# Side-chain variants of an antibody Fv against an RNA-binding S4 domain-containing protein

The target is an RNA-binding S4 domain-containing protein from Bacillota.

Target sequence: MNTVMIGIKTDFIKLDQFLKFAGIAESGSYAKMMILDGTVSVNGQICTQRGKKLYSDDIVEIEDYDEIFKVTKEEE

Starting Fv, numbered sequentially along each of VH and VL: VH: QVQLVQSGAEVKKPGSSVKVSCKASGYDFDLGLISWVRQAPGQGLEWIGGIILIIGKINYNAKFQGRVTITVDKSTTTAYMELSSLRSEDTAVYFCARLLNDPDKPPMWVWGQGTTVTVSS VL: DIQMTQSPSSLSASVGDRVTITCKASQSVGYFLAWYQQKPGKAPKFLIYAISLRASGVPDRFSGSGSGTDFTLTISSLQPEDFATYFCQQSKNIQWTFGQGTKLEIK

Here is the predicted structure of the unmutated complex.
């Protein structure tokens, strides 16, 4: 298990933007495809909604990835 | 309010098939996942399979693959689970459950009331 | 397939007791670990997800902990309505496996 911390400056980030921001998806179209295919989970539950809001301490997991992605809030 | 209402109890003979319905209401039917779980008398919970509603992707428990078919009818917002070649060990309560995962809310699982299927000679 | 083993299979406790139930996975499940409560004749109720997050409406006396393969459900002060069977569940790769259940009975 390897947890990767992804720091955001805002209160939340949408799931499709998170996948792009974290470098998991190279484009919005690819992020959309991953999400709609049911390959992305938020806090242990499959999420098919691109607009799912992710807050600090939320966990994103992706089918067949060894990494676990954790959203963190950067201090200003 | 979000509800799942299942079809009524069934008594079946070995070798026949049963098709259990699960009528969903109170939420956009295209969203989330519907899962099927059964529970034999005095036993634990056993997963049968599920469907990701927006794309129609189905995953089955390999134990049941070849005997189970999950389908949906979006016009009636109803999911179906059909189990064929019934045996006495298929006697159980069959549940449907639905994942709701709104952008702004925590995930929620809503369960149907269960459908008792009895397989006997 | 990922096997989930709960311990104990049953236990007796009194109102007000602190109870712990453990669940062991045959391999790492990440955050795909949930707990369900089931009362006789009823559907399971979603209780804990992502190891430690309470589902909507679940009282804070219920808590979950653990990581990797070893997980614990704790009820800090039992209430009369908590006597039920509890199941752990993993859902990694959309392949669910339940533990065999732990029946919690009034002493």
């Amino acid at each position: 298990m390897n947890t990767v911390m992804i720091g955001i400056k805002t209160d939340f980030i949408k799931l499709d933007q998170f996948l792009k921001f974290a470098g998991i998806a190279e484009s919005g179209s690819y992020a959309k495809m991953m999400i709609l295919d049911g390959t992305v989970s938020v806090n242990g539950q499959i999420c098919t909604q691109r607009g799912k809001k992710l807050y600090s301490d939320d966990i994103v997991e992706i089918e067949d990835y060894d990494e676990i992605f954790k959203v963190t809030k950067e201090e200003e | 309010q979000v509800q799942l209402v299942q079809s009524g109890a069934e008594v079946k003979k070995p070798g026949s098939s049963v098709k259990v319905s699960c009528k969903a209401s109170g939420y956009d039917f295209d969203l989330g996942l519907i899962s099927w779980v059964r529970q034999a008398p005095g036993q634990g919970l056993e997963w049968i399979g599920g469907i990701i509603l927006i794309i129609g992707k189905i995953n089955y428990n390999a134990k049941f693959q070849g005997r189970v078919t999950i389908t949906v009818d979006k016009s009636t917002t109803t999911a179906y689970m059909e189990l064929s070649s019934l045996r006495s060990e298929d006697t159980a309560v069959y549940f449907c459950a639905r994942l709701l995962n709104d952008p702004d809310k925590p995930p929620m699982w809503v369960w149907g009331q269960g459908t008792t299927v009895t397989v006997s000679s | 397939d990922i096997q989930m083993t709960q311990s104990p299979s049953s236990l007796s406790a009194s109102v007000g007791d602190r109870v712990t139930i453990t669940c062991k996975a045959s391999q790492s499940v990440g955050y795909f670990l949930a707990w369900y409560q089931q009362k006789p004749g009823k559907a399971p109720k979603f209780l804990i997800y992502a190891i430690s997050l309470r589902a909507s409406g679940v009282p804070d006396r219920f808590s979950g902990s653990g990581s990797g393969t070893d997980f614990t459900l704790t009820i800090s002060s039992l209430q009369p309505e908590d006597f039920a069977t509890y199941f752990c569940q993993q859902s990694k790769n959309i392949q669910w496996t339940f533990g065999q259940g732990t029946k919690l009975e009034i002493k």

All structures and binding effects are computed by a structure prediction model, so they are plausible estimates rather than measurements.

## Design 1: VH Leu99→Phe

The predicted effect of VH Leu99→Phe on binding is a large reduction from the starting Fv, which serves as the baseline until a variant surpasses it. In CDR-H3, VH Leu99 only grazes target Gln45 and Ile46. The variant cannot be placed reliably on the target, so crowding by the larger, more rigid ring is only an inference. Leucine is retained.

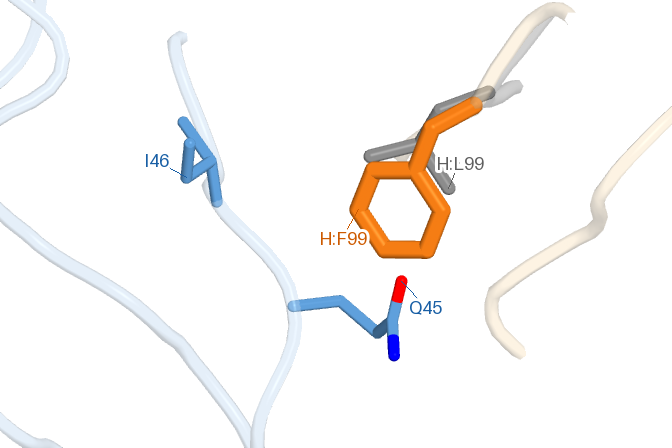
VH Leu99→Phe, overlaid on the baseline pose, with the old side chain gray, the new one orange and target Gln45 and Ile46 blue. The close-ups each come from a single predicted structure, whose polar contacts are dashed; the discussion ignores those that don't recur across predictions.

## Design 2: VL Tyr31→Trp

With VL Tyr31→Trp in place, the binder is predicted to fall far below the baseline. This CDR-L1 tyrosine lies against target Ile59, Glu61 and Ile68, and its backbone hydrogen-bonds to that glutamate. The bulkier indole may not fit the same surface, although the variant's binding mode is too uncertain to show this. The change is dropped.

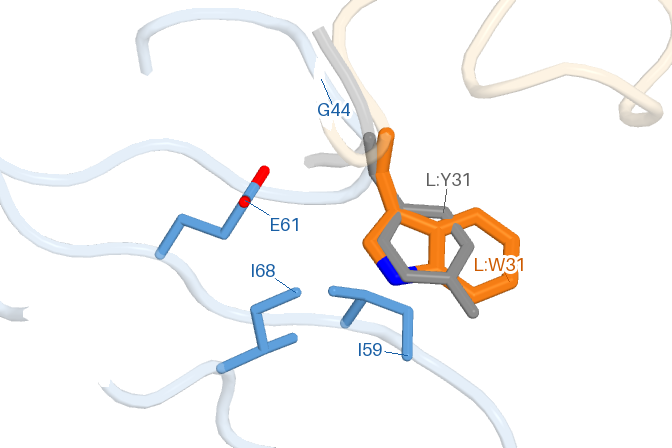
VL Tyr31→Trp beside target Gly44, Ile59, Glu61 and Ile68.

## Design 3: VL Tyr31→Phe and VL Tyr49→Phe

Together, VL Tyr31→Phe and VL Tyr49→Phe sharply reduce predicted affinity. Each removes a hydroxyl, one from the ring against target Ile59, Glu61 and Ile68, the other from a framework ring against target Asn43. No dependable complex emerges, and the baseline contacts do not explain why either hydroxyl would matter. The loss cannot be assigned to one change, and both tyrosines stay.

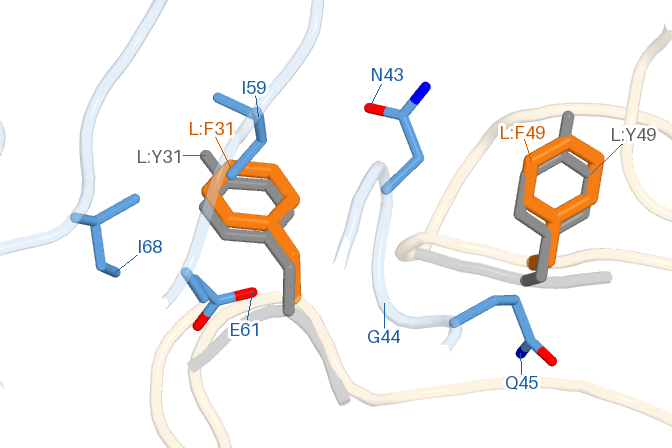
VL Tyr31→Phe and VL Tyr49→Phe with target residues including Asn43, Ile59, Glu61 and Ile68.

## Design 4: VH Asn101→His

When VH Asn101→His is modeled, the complex is strongly destabilized. This CDR-H3 asparagine hydrogen-bonds to target Lys52 and the backbone of target Ile46 and rests on target Cys47, while its own backbone bonds to target Gln49. Histidine probably cannot reproduce the compact amide's geometry along this loop, though its placement is unresolved. Asparagine is kept.

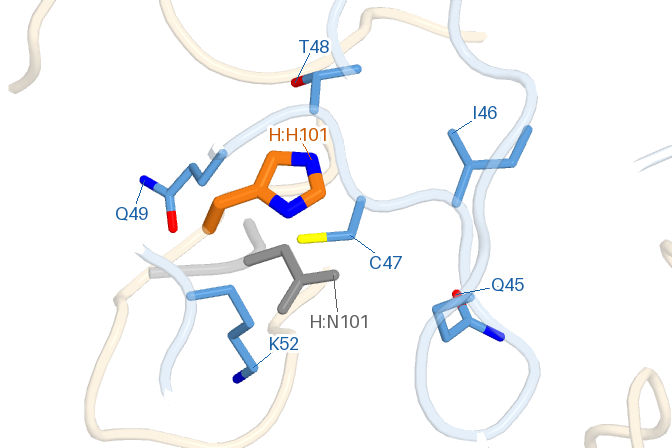
VH Asn101→His with target Gln45 through Gln49 and Lys52.

## Design 5: VL Gly30→Ser

Judged against the baseline, the computed effect of VL Gly30→Ser is a reduction in binding. The CDR-L1 glycine makes only marginal contact with target Glu61 and Ile68. Serine adds a hydroxyl and restricts the backbone, but without a trustworthy model of the complex the cause of the loss remains open. The baseline is unchanged.

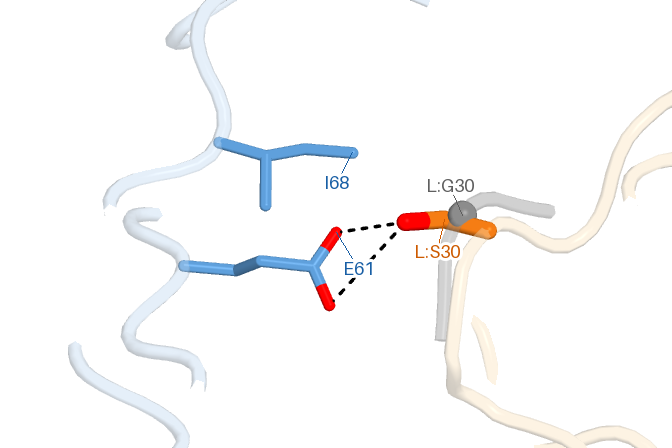
VL Gly30→Ser near target Glu61 and Ile68.

## Design 6: VH Leu31→Asn

With VH Leu31→Asn in place, the binder is predicted to outperform the baseline. In CDR-H1, leucine leans on target Gln49, whereas asparagine scarcely reaches it. Elsewhere, VH Leu33 and Leu99 settle against target Ile46. VH Asn101 exchanges its backbone bond to target Gln49 for a hydrogen bond to the backbone of target Thr48, and VH Pro103 loses its packing with target Gln49 and Gly51.

A polar residue may suit this polar edge better and allow closer hydrophobic packing nearby. The change is carried forward.

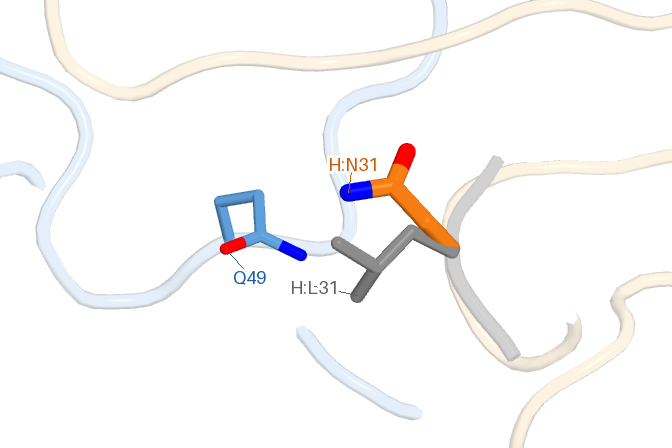
VH Leu31→Asn next to target Gln49.

## Design 7: VL Phe32→Asn

The VL Phe32→Asn substitution is roughly neutral for predicted affinity. The CDR-L1 ring covers target Ser41, Gly44 and Glu61, while asparagine hydrogen-bonds to that glutamate. VH Lys57 and VL Ser91 gain hydrogen bonds to the target backbone at Asp37 and Gly44, respectively. VL Asn93 meets target Glu63, but VL Tyr31 no longer packs against target Glu61. The new contacts appear to offset the lost packing, and phenylalanine stays.

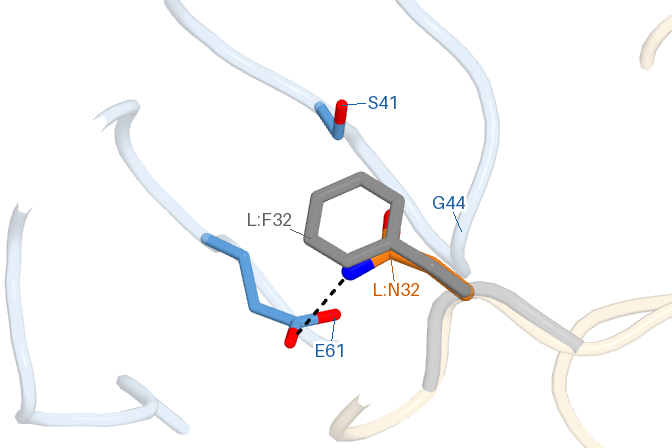
VL Phe32→Asn with target Ser41, Gly44 and Glu61.

## Design 8: VH Ile55→Asn

Modeling VH Ile55→Asn gives a greatly stabilized complex. In CDR-H2, isoleucine sits against the helical target residues Leu36 and Asp37. Asparagine instead hydrogen-bonds to the backbone of target Leu36. The amide probably satisfies an exposed carbonyl that a hydrocarbon can only cover, and it may be a better neighbor for the aspartate. This design, which includes VH Asn31, becomes the baseline.

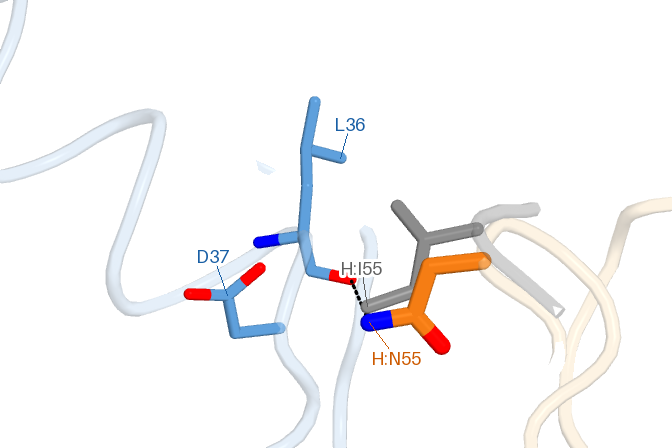
VH Ile55→Asn beside target Leu36 and Asp37.

## Design 9: VL Phe32→Asn in the VH Asn55 background

The predicted effect of VL Phe32→Asn, judged against the updated baseline, is again about neutral. Ring contact with target Ser41, Gly44 and Glu61 gives way to a hydrogen bond with the glutamate. VL Ser91 bonds to the backbone of target Gly44, and VL Phe46 and Tyr49 gain contact with target Gln45. The position seems to accept either kind of interaction, and the change is not adopted.

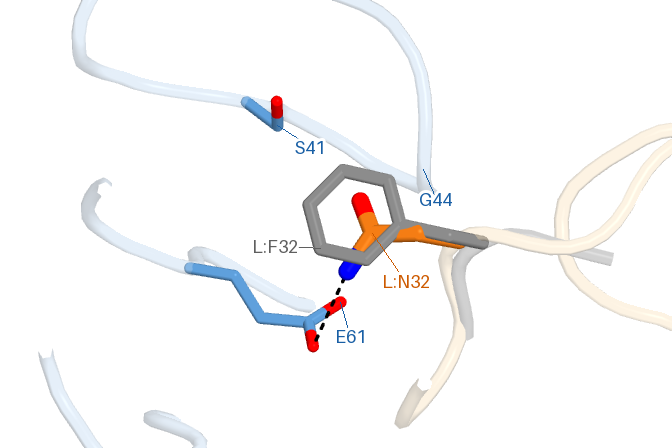
VL Phe32→Asn facing target Ser41, Gly44 and Glu61.

## Design 10: VH Leu33→Asn

Carrying VH Leu33→Asn, the binder is expected to underperform the baseline. The CDR-H1 leucine presses against target Ile46, a contact that nearly vanishes with asparagine. An isoleucine side chain offers an amide no hydrogen-bonding partner, so the lost hydrophobic packing probably goes uncompensated. Leucine is retained.

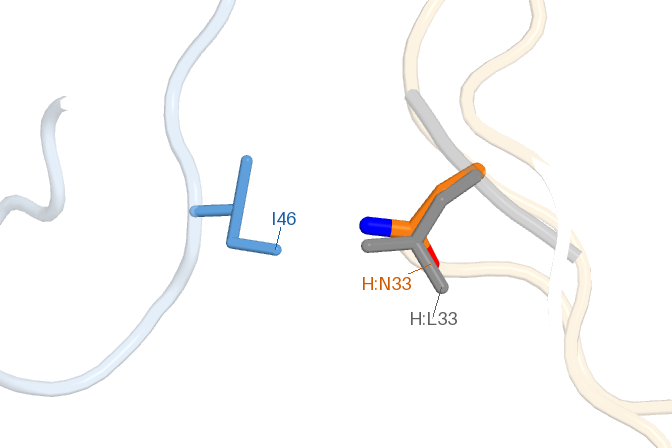
VH Leu33→Asn next to target Ile46.

## Design 11: VL Leu53→Asn

The VL Leu53→Asn substitution lowers predicted affinity. In CDR-L2, leucine rests on target Asn43, whereas asparagine only brushes it and forms no hydrogen bond. Polar groups need the proper distance and orientation to pair, and here simple surface contact appears more useful than matching polarity. The change is dropped.

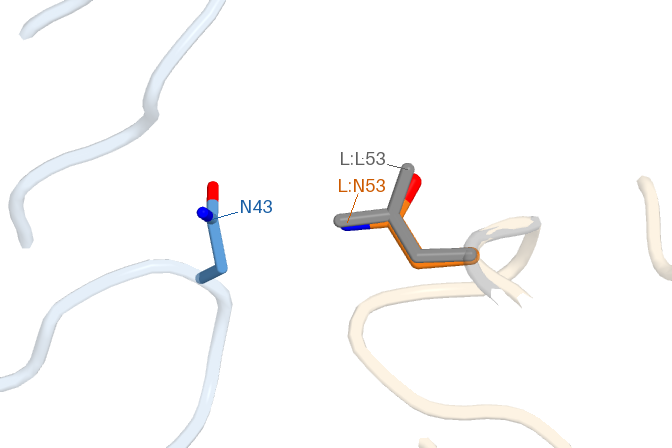
VL Leu53→Asn beside target Asn43.

## Design 12: VL Asn93→Asp

When VL Asn93→Asp is modeled, the complex is destabilized. In this baseline the CDR-L3 asparagine hydrogen-bonds to the backbone of target Asp64, while aspartate finds no lasting contact. VL Tyr31 loses packing with target Glu61, as does VL Ile94 with target Ile46, although VL Phe46 and Tyr49 gain it with target Gln45. A carboxylate cannot donate a hydrogen bond and may be repelled by target Glu63 and Asp64. Asparagine stays.

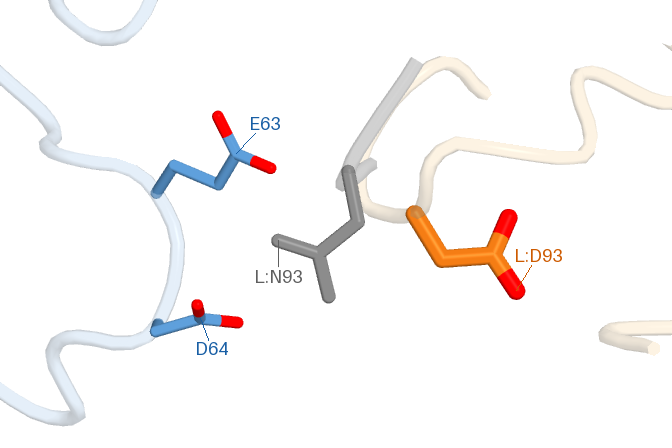
VL Asn93→Asp near target Glu63 and Asp64.

## Design 13: VL Gly30→Ser and VL Gln95→Pro

The joint effect of VL Gly30→Ser and VL Gln95→Pro on predicted binding is an improvement over the baseline. Serine hydrogen-bonds to target Glu61, which glycine hardly reaches, while neither residue at VL position 95 in CDR-L3 consistently meets the target. VL Tyr31 gives up its backbone bond and packing with target Glu61. VL Ser91 bonds to the backbone of target Gly44, and VL Trp96 replaces VL Ile94 against target Ile46.

Proline may reshape CDR-L3 so that the serine fits. Serine alone is unfavorable in design 5, but that background also lacks both VH changes, so neither VL change can take sole credit. Both are carried forward.

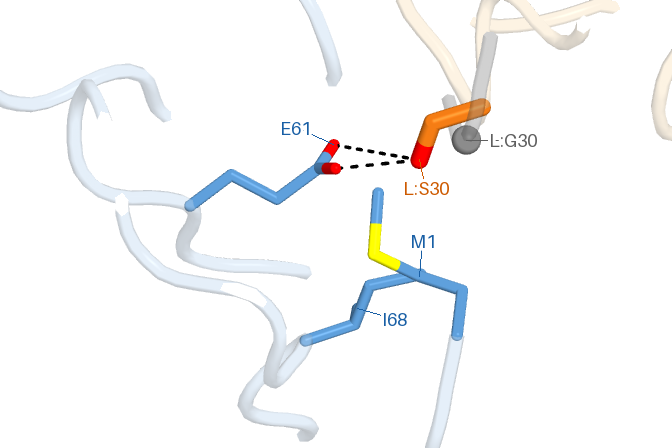
VL Gly30→Ser with target Met1, Glu61 and Ile68.

## Design 14: VL Tyr31→Ile

With VL Tyr31→Ile in place, the binder is predicted to trail the baseline. Tyrosine spans target Ile59 and Ile68, whereas isoleucine keeps only the former and meets target Asn43 and Gly44. VL Tyr49 loses contact with target Asn43, and VL Ser91 loses its bond to the target Gly44 backbone. The shorter, branched side chain seems unable to cover the strand surface and may disturb its neighbors. Tyrosine is kept.

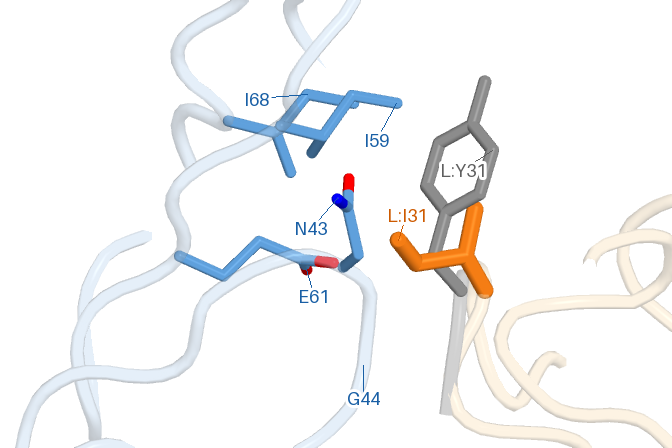
VL Tyr31→Ile among target Asn43, Gly44, Ile59, Glu61 and Ile68.

## Design 15: VH Pro103→Leu

The VH Pro103→Leu substitution leaves predicted affinity about the same. Both residues form a main-chain hydrogen bond from CDR-H3 to the backbone of target Lys53. Leucine adds packing with target Gln49 and Gly51, and VH Asp104 gains packing and a hydrogen bond with target Tyr55. The extra contacts bring no clear benefit, perhaps because the loop loses proline's rigidity. The baseline is unchanged.

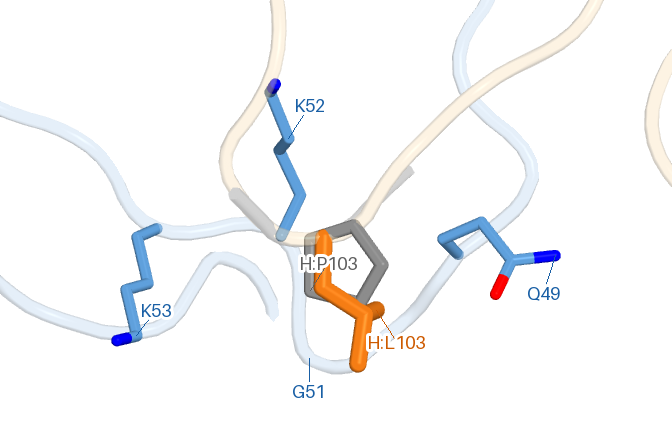
VH Pro103→Leu with target Gln49, Gly51, Lys52 and Lys53.

## Design 16: VH Ile54→Val

When VH Ile54→Val is modeled, the stability of the complex is essentially unaffected. This CDR-H2 isoleucine, which contacts target Thr48 in the starting Fv, now lies against target Leu36. Valine preserves that hydrophobic contact, suggesting that the extra carbon contributes little. Isoleucine stays.

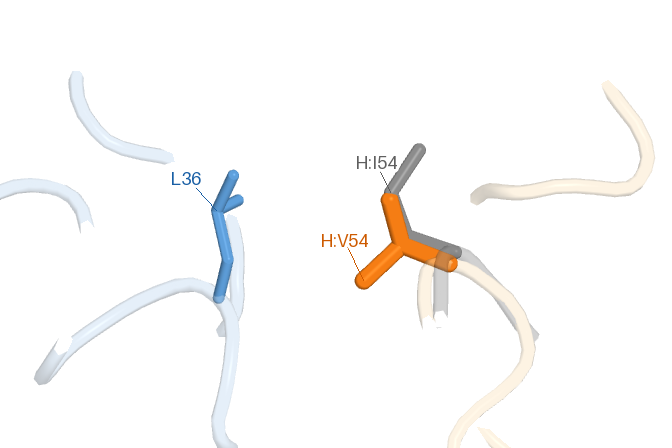
VH Ile54→Val beside target Leu36.

## Design 17: VH Pro103→Gln

Relative to the baseline, the computed effect of VH Pro103→Gln on binding is approximately neutral. Glutamine keeps the bond between the binder and target backbones at target Lys53 and adds contact with target Gly51, while VL Ser91 loses its bond to the target Gly44 backbone. As with leucine, the main chain appears to matter more than the side chain. Proline is retained.

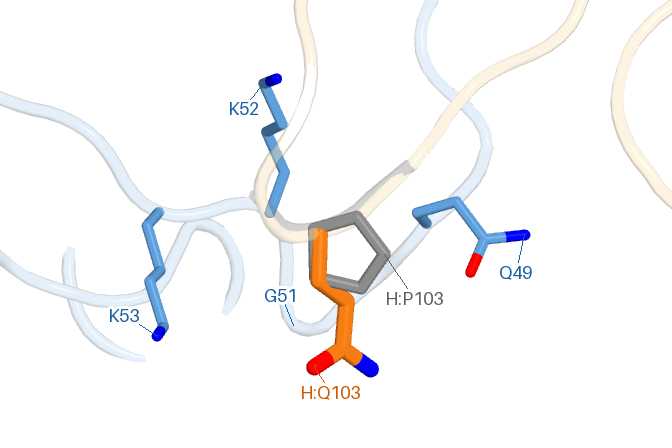
VH Pro103→Gln with target Gln49, Gly51, Lys52 and Lys53.

## The resulting Fv and the target's preferences

Design 13 is the best overall and is predicted to bind far better than the starting Fv. It combines VH Leu31→Asn, VH Ile55→Asn, VL Gly30→Ser and VL Gln95→Pro, and its interface is modeled with confidence.

Final sequence: VH: QVQLVQSGAEVKKPGSSVKVSCKASGYDFDNGLISWVRQAPGQGLEWIGGIILINGKINYNAKFQGRVTITVDKSTTTAYMELSSLRSEDTAVYFCARLLNDPDKPPMWVWGQGTTVTVSS VL: DIQMTQSPSSLSASVGDRVTITCKASQSVSYFLAWYQQKPGKAPKFLIYAISLRASGVPDRFSGSGSGTDFTLTISSLQPEDFATYFCQQSKNIPWTFGQGTKLEIK

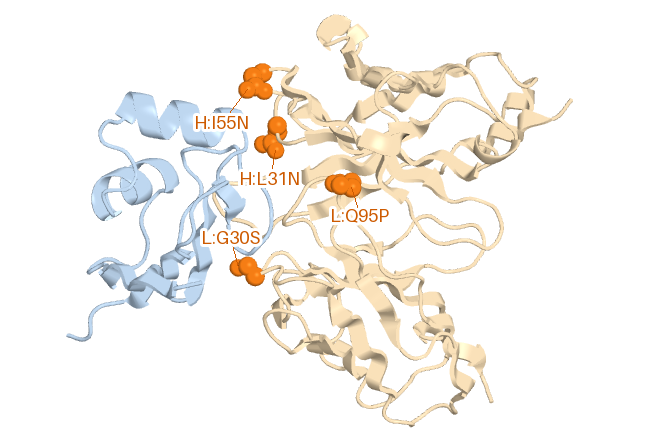
The whole final complex, with the target pale blue, the binder pale orange and side chains that differ from the start as orange spheres.

The predictions favor a CDR-H3 that follows the target loop from Gln45 to Lys53 through hydrogen bonds. VH Asn101 supplies a compact amide at target Ile46 and Thr48, and the main chain that follows it engages target Lys52 and Lys53. VH Asp104 forms a salt bridge with target Lys53 and VH Trp109 bonds to target Gln45, although neither is varied here. Target Ile46 is best met by hydrophobic side chains, provided by VH Leu33, VH Leu99 and VL Trp96.

Around this center, the models favor asparagine at VH position 31 and especially at VH position 55, where it bonds to the target Leu36 backbone and, in the final complex, target Asp37. They also favor VL Tyr31 across target Ile59 and Ile68, VL Leu53 against target Asn43, and VL Ser30 at target Glu61 when accompanied by VL Pro95. VH positions 54 and 103 and VL position 32 tolerate the alternatives examined.

The predictions argue against introducing rings at VH positions 99 and 101, replacing VL Tyr31 with a larger or branched residue, and removing the hydroxyls of VL Tyr31 and Tyr49 together. They likewise disfavor asparagine in place of VH Leu33 or VL Leu53, and a negative charge at VL position 93 beside target Glu63 and Asp64.